Q: What surface does this minibinder cover on its target, a DUF4936 family protein from Oxalobacteraceae?

Target: MDLYIYYRVGTAQAISLFGKIKGVQAMLQARLGIAGALKRRPGEQDGLQTWMEIYPDIPPAQADAFSRTLAQALADCGAADLISGERHVEQFEDVAPCA

Starting binder: GEELIEIIKKKLPGAKLISEEEDDDQVLVVFVYKNSDGKKYYVVFYFYKEDGEIQLEAFIFTLDGSPIDASSLESALDKVEEIVQ

A model of the two together, with the target as the first chain:
């Protein structure tokens, strides 16, 4: 399973949010073995940047633990307070041929 | 860099570096430390430039992430040492 998570963040909050997200990603890799990436849309609009977290290839057996650990870590470090608006979560999986 | 990592390891013996990211204007390092009770702490040190000055932002995860209010690496390490006991 792949997670694509995107949101807006003000340029004044971006530096602090960067440290929080990267710290969470390193912790998740160490605890659960799932690598993350962090990308942003080039530029900004009205002082806001658009960021995307990418967590590819989450094993189905670890999907619940990964999602709970991610949500808890973000709440605990205060990352949600730095985000402008909603954190949008999109789930994708490989397109399997019909059996 | 490498000097920063050695300072952290000297203050927190047994801490293991699990991530290091470095850019022109920022350094982020993450360690894992296991205390005598077997609890794991993930400690983040994030250095960046703001208005021409080096800033430090540090925080720690166990099951709870917590910001560390410190303006220098030595102060941040002292606070981490108190937390992870």
């Amino acid at each position: 399973m792949d997670l694509y998570i995107y949101y807006r963040v003000g340029t004044a909050q971006a530096i602090s949010l960067f440290g929080k997200i990267k710290g969470v990603q390193a912790m998740l890799q160490a605890r659960l073995g799932i690598a993350g990436a962090l990308k942003r849309r080039p530029g900004e609009q009205d002082g806001l940047q658009t960021w995307m977290e990418i967590y590819p290839d989450i094993p189905p057996a670890q999907a619940d633990a990964f999602s709970r650990t991610l949500a808890q870590a973000l709440a605990d470090c205060g990352a949600a307070d730095l985000i402008s608006g909603e954190r949008h979560v999109e789930q994708f999986e490989d397109v399997a041929p019909c059996a | 860099g490498e000097e920063l990592i050695e300072i952290i390891k000297k203050k927190l013996p047994g801490a293991k570096l699990i991530s290091e990211e470095e850019d022109d204007d920022q350094v982020l390092v993450v360690f894992v430390y296991k205390n005598s009770d077997g609890k794991k702490y993930y400690v983040v040190f994030y250095f960046y430039k703001e208005d021409g000055e080096i800033q430090l932002e540090a925080f720690i995860f166990t099951l709870d992430g917590s910001p560390i209010d410190a303006s220098s690496l030595e102060s941040a390490l002292d606070k981490v040492e108190e937390i992870v006991q």

A: It lays a beta sheet across two helical stretches of the target, Ala12 to Arg31 and Gln72 to Cys77, where nonpolar patches mix with charged side chains. All structures here are computed, and each edit's effect is inferred from the modelled interface, not measured. Each round edits the template, the best binder so far.

Q: What do Phe61Gln and Leu63Ile do in the first round?

A: The pair is predicted to bind more weakly. Phe61, on binder strand 4, rested against the target's Val24, Ala73 and Cys77, while loop residue Leu63 only grazed the target. The variant has no reliable placement. Polar glutamine may suit that greasy patch poorly, but neither edit is tested alone.

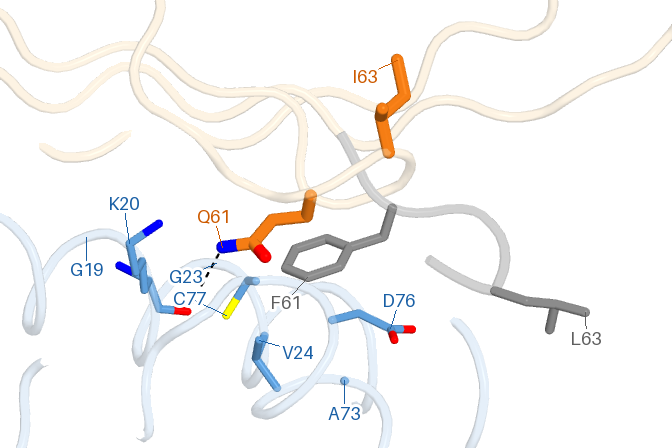
Phe61Gln and Leu63Ile near target Val24, Ala73 and Cys77, with old side chains gray, new ones orange and target residues blue. In every panel, a dashed line is a polar contact in that particular model; the discussion ignores those that don't recur across predictions.

Q: And Phe59Tyr, Phe61Ala and Gly65Lys?

A: Predicted binding is about unchanged. On binder strand 4, Tyr59 adds hydrogen bonds to the backbone of target Gly19 and Lys20, while Ala61 loses the phenylalanine's contacts. On strand 5, Lys65 gives up glycine's backbone hydrogen bond to target Asp76. Gains and losses may cancel.

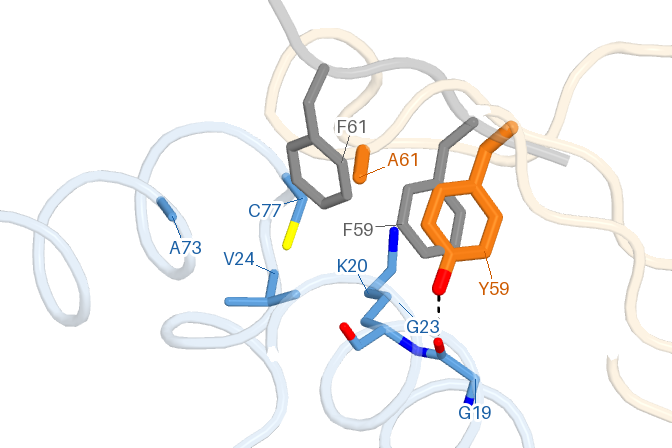
Phe59Tyr and Phe61Ala beside target Gly19, Lys20, Val24 and Cys77.

Q: What about Gly65Gln?

A: It makes no appreciable difference to predicted binding. Glutamine lies against target Asp76 and Cys77, trading the hydrogen bond with Asp76 for one to the Cys77 backbone. The template stays.

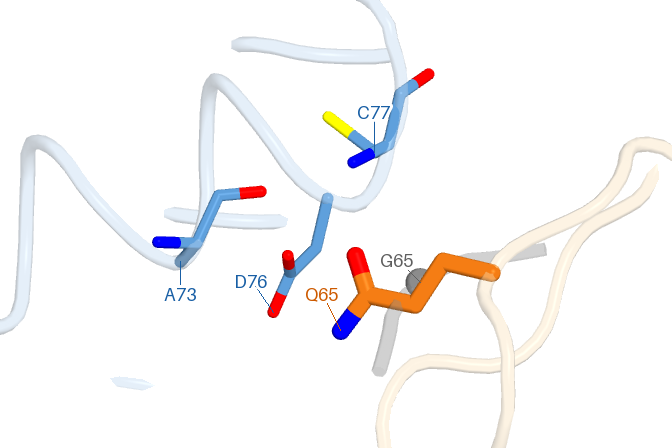
Gly65Gln with target Asp76 and Cys77.

Q: How does Phe59Trp fare?

A: It is predicted to bind more tightly and becomes the template. Tryptophan keeps phenylalanine's contacts with target Gly19 and Lys20 and also reaches Cys77, so the larger ring probably helps by spanning both helical stretches. Binder Asp64 also no longer sits near the like-charged target Asp76.

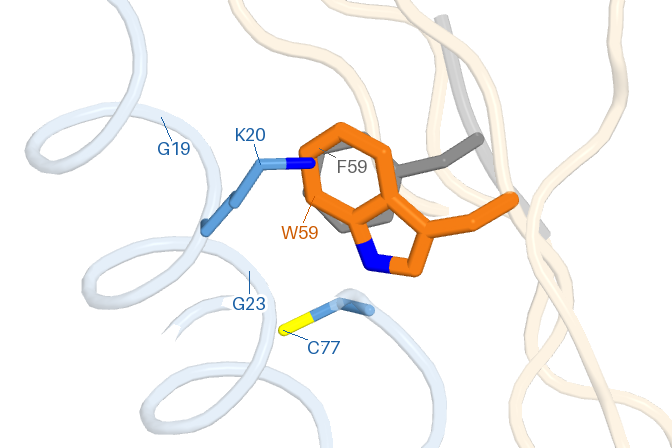
Phe59Trp with target Gly19, Lys20 and Cys77.

Q: Next, Leu63Pro?

A: The design is predicted to bind more tightly, and the edit carries forward. Contacts don't explain this: leucine only brushed target Gln72, and proline has no consistent partner. It may stiffen the binder's loop.

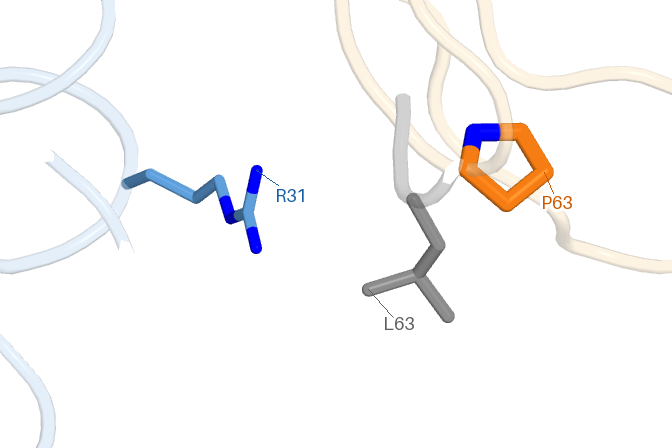
Leu63Pro near target Arg31.

Q: What of Pro67Ala with Asp69Leu?

A: Together they are predicted to bind more tightly, and both are kept. On binder strand 5, Pro67 touched target Cys77. Alanine, which has the backbone NH that proline lacks, adds packing and a backbone hydrogen bond with target Asp76. Leu69 reaches Cys77, where aspartate had no lasting contact. Binder Lys40 and Thr62 also gain backbone hydrogen bonds to target Arg31. Either edit could be responsible.

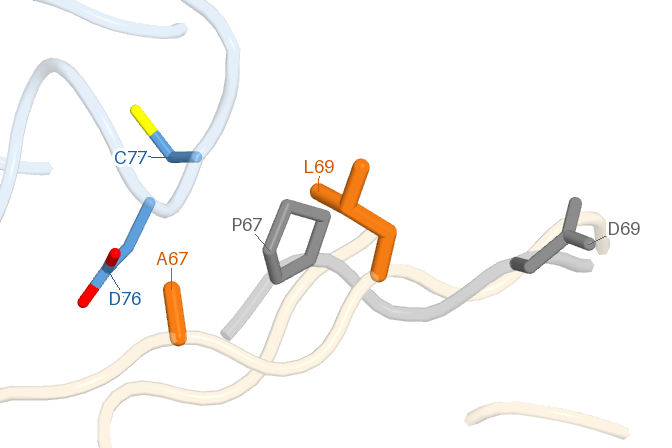
Pro67Ala and Asp69Leu by target Asp76 and Cys77, with the old binder laid onto the new pose.

Q: And Leu28Tyr?

A: This variant is predicted to bind much more weakly. Leucine, on binder strand 2, fitted against target Gly19 and Lys22; tyrosine retains only Lys22, and binder Phe61 loses touch with target Gly23. The ring may be too bulky to let the sheet sit close.

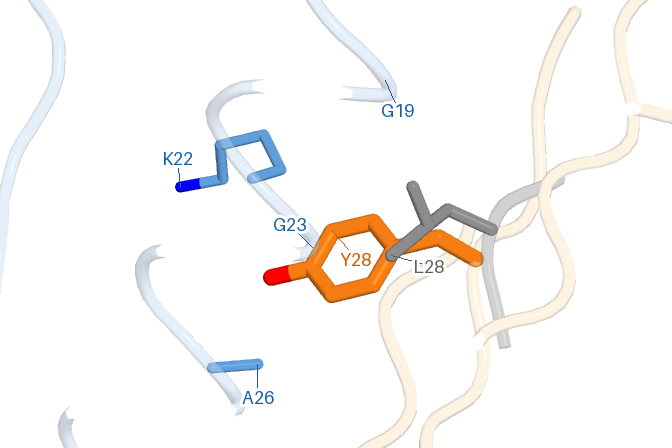
Leu28Tyr facing target Gly19, Lys22 and Gly23.

Q: What happens with Ser19Tyr, Tyr46Trp and Ser66Arg?

A: The trio is predicted to bind more tightly and forms the new template. On binder strand 1, Tyr19 leans on target Ala26, which serine hardly reached. On strand 3, Trp46 preserves tyrosine's contacts with target Ile15, Phe18 and Gly19, including the hydrogen bond to the Ile15 backbone. On strand 5, Arg66 replaces a glancing contact with packing against target Gln72 and a salt bridge to Asp76. The credit can't be divided among them.

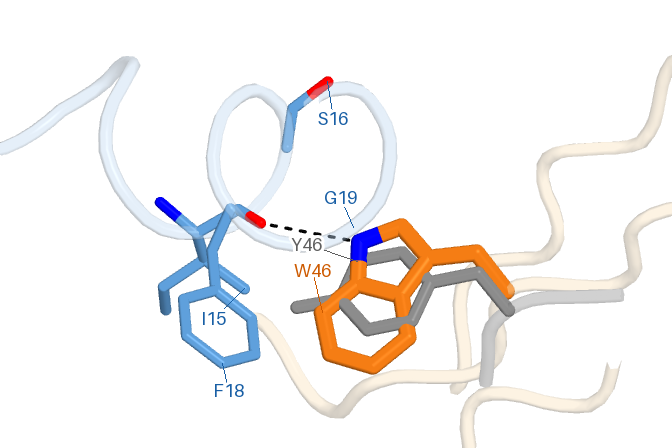
Tyr46Trp with target Ile15, Phe18 and Gly19.

Q: How about Tyr48Phe and Phe61Leu?

A: They are predicted to bind far more weakly. Tyr48, on binder strand 3, covered target Ile15 and Ser16, and Phe61 joined target Val24, Met27, Ala73 and Cys77. The variant's position is too uncertain to show whether the missing hydroxyl or the missing ring matters more.

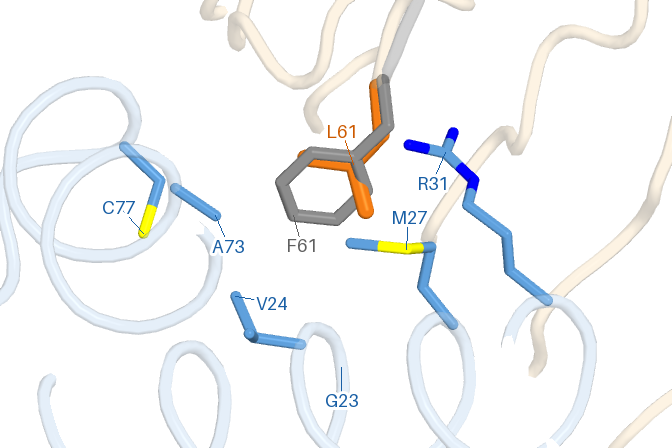
Phe61Leu among target Val24, Met27, Ala73 and Cys77.

Q: And Glu21Asp, Phe61Val and Ala67Arg?

A: This combination is predicted to bind much more weakly. It shortens binder Glu21, the strand 1 salt-bridge partner of target Lys22, shrinks Phe61, and adds bulk beside target Asp76. No dependable arrangement emerges, so the cause stays open.

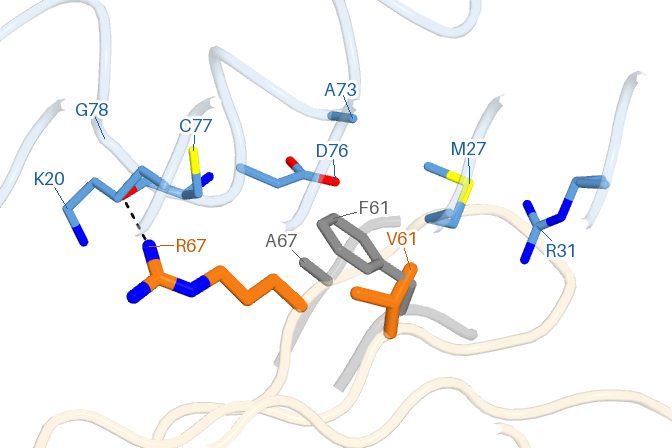
Phe61Val and Ala67Arg near target Met27, Asp76 and Cys77.

Q: What does Glu21Phe do?

A: Alone, it is predicted to bind far more weakly. Phenylalanine still touches target Phe18 but cannot pair with Lys22, and binder Trp46 loses its hydrogen bond to the target's Ile15 backbone. The negative charge appears valuable here.

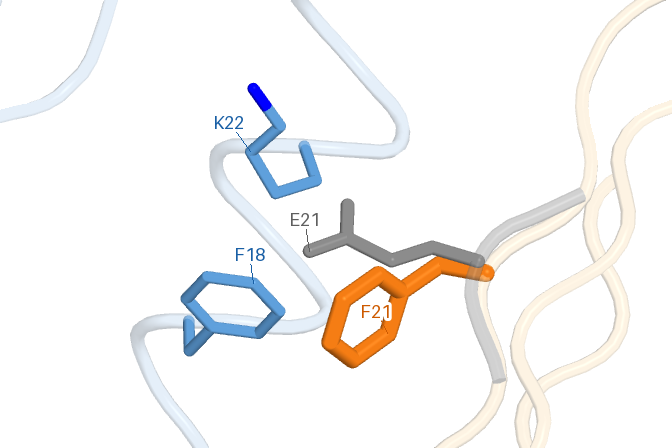
Glu21Phe with target Phe18 and Lys22.

Q: Then Ile18Val with Ala67Gly?

A: The two are predicted to bind much more weakly. Val18, on binder strand 1, meets target Ala30, which isoleucine only skimmed. Gly67 keeps the backbone hydrogen bond to target Asp76 but loses alanine's packing, and binder Tyr48 and Glu57 stop packing against target Ser16. A small methyl group may matter, though it isn't tested separately.

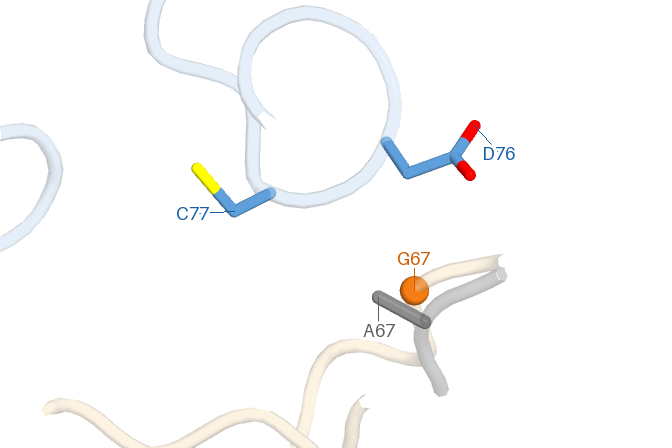
Ala67Gly beside target Asp76 and Cys77.

Q: What about Tyr42His, Lys49Pro and Ala67Glu?

A: The result is predicted to bind far more weakly, and its placement is unresolved. Tyr42, on binder strand 3, covered target Met27, Ala30 and Arg31; histidine is smaller and more polar. Proline could distort that strand, and Glu67 could repel target Asp76. Any of these might contribute.

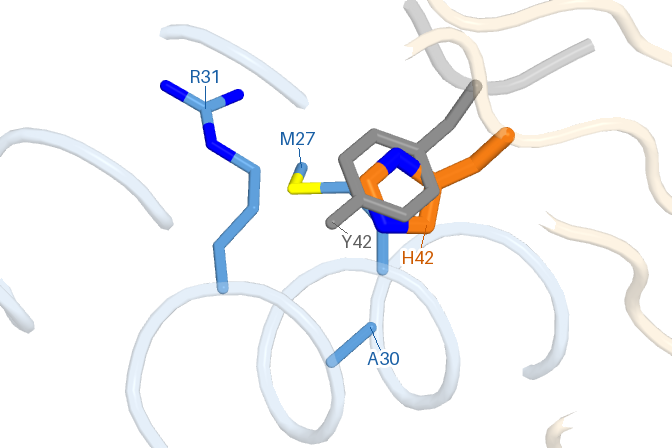
Tyr42His facing target Met27, Ala30 and Arg31.

Q: And Lys40Leu with Ala67Val?

A: This pair is predicted to bind much more weakly. On binder strand 3, Leu40 lacks the backbone hydrogen bond to target Arg31. Val67 touches target Asp76 and Cys77 but loses its own backbone hydrogen bond. Extra nonpolar contact seemingly fails to replace those bonds.

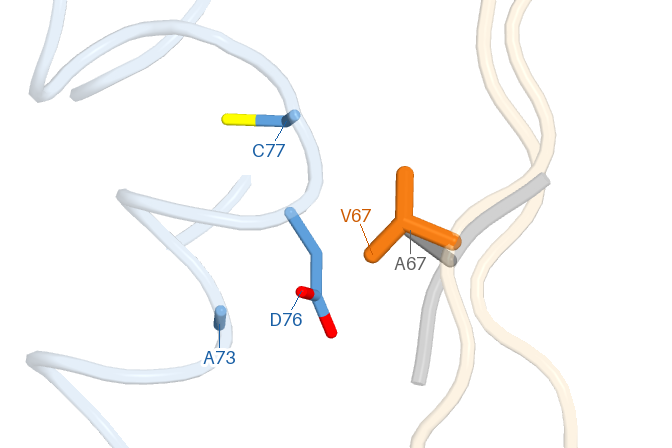
Ala67Val with target Asp76 and Cys77.

Q: How do Tyr42Phe, Glu57Asp and Phe61Leu fare?

A: They are predicted to bind more weakly. Binder Phe42 keeps tyrosine's partners, and Asp57, on strand 4, keeps the hydrogen bond to target Ser16 and salt bridge to Lys20, though it packs less. Leu61 holds only target Met27, losing Val24, Ala73 and Cys77, which makes it the likeliest cause.

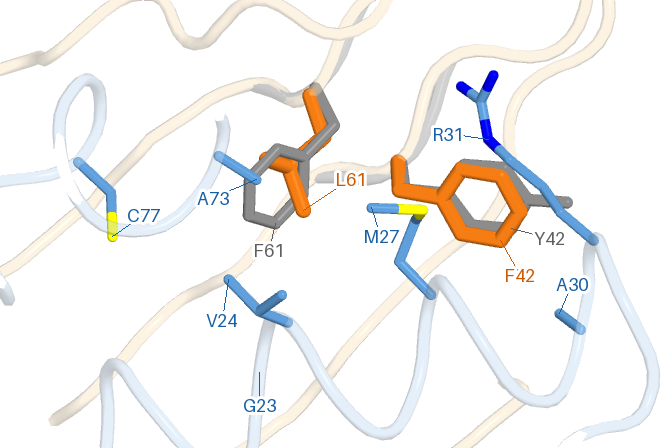
Phe61Leu and Tyr42Phe near target Val24, Met27, Arg31 and Cys77.

Q: And Asp64Glu?

A: Predicted binding stays essentially level. Neither acid engages the target steadily from this binder loop, and the template stands.

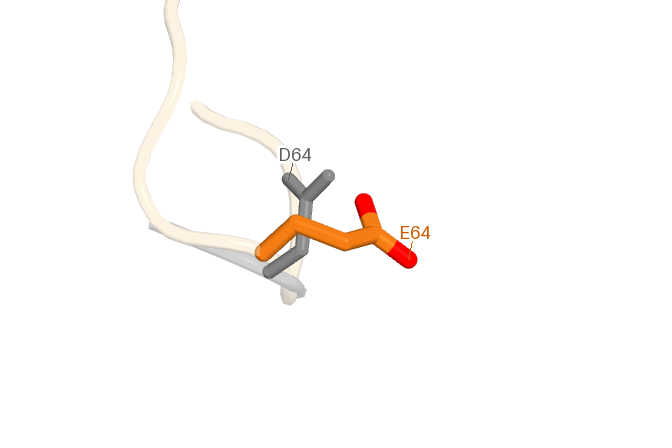
Asp64Glu, with no target residue close enough to draw.

Q: Which design comes out best?

A: The one carrying Ser19Tyr, Tyr46Trp, Phe59Trp, Leu63Pro, Ser66Arg, Pro67Ala and Asp69Leu. It is predicted to bind far more tightly than the start, with a confidently modelled interface.

Final binder: GEELIEIIKKKLPGAKLIYEEEDDDQVLVVFVYKNSDGKKYYVVFWFYKEDGEIQLEAWIFTPDGRAILASSLESALDKVEEIVQ

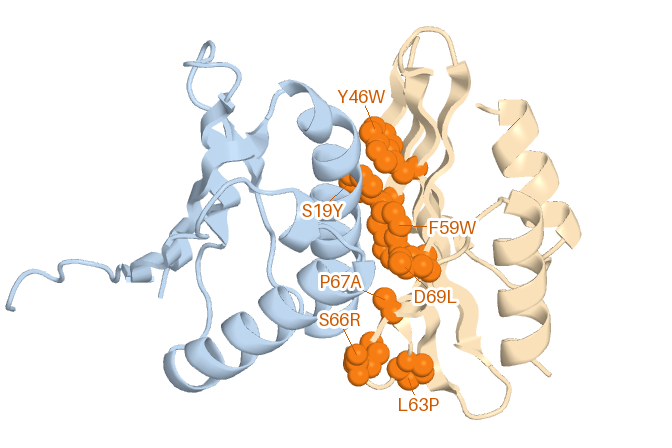
The final complex, target pale blue and binder pale orange, with side chains changed from the start as orange spheres.

Q: What does this target want from a binder?

A: The predictions favor an aromatic sheet face, with rings at binder positions 42, 46, 48, 59 and 61. Tryptophan at 59 has direct support. Phenylalanine at 61 seems preferable, although it is never changed alone and one variant with alanine there holds level. Around the rings, they favor Glu21 facing target Lys22, an acid at 57 facing target Lys20, and proline in the loop at 63. Binder Tyr19, Arg66, Ala67 and Leu69 are supported only in combinations.

They argue against a bulky ring at binder position 28, losing the charge at 21 and, less certainly, replacing Ala67 or disturbing the backbone hydrogen bonds to target Arg31 and Asp76.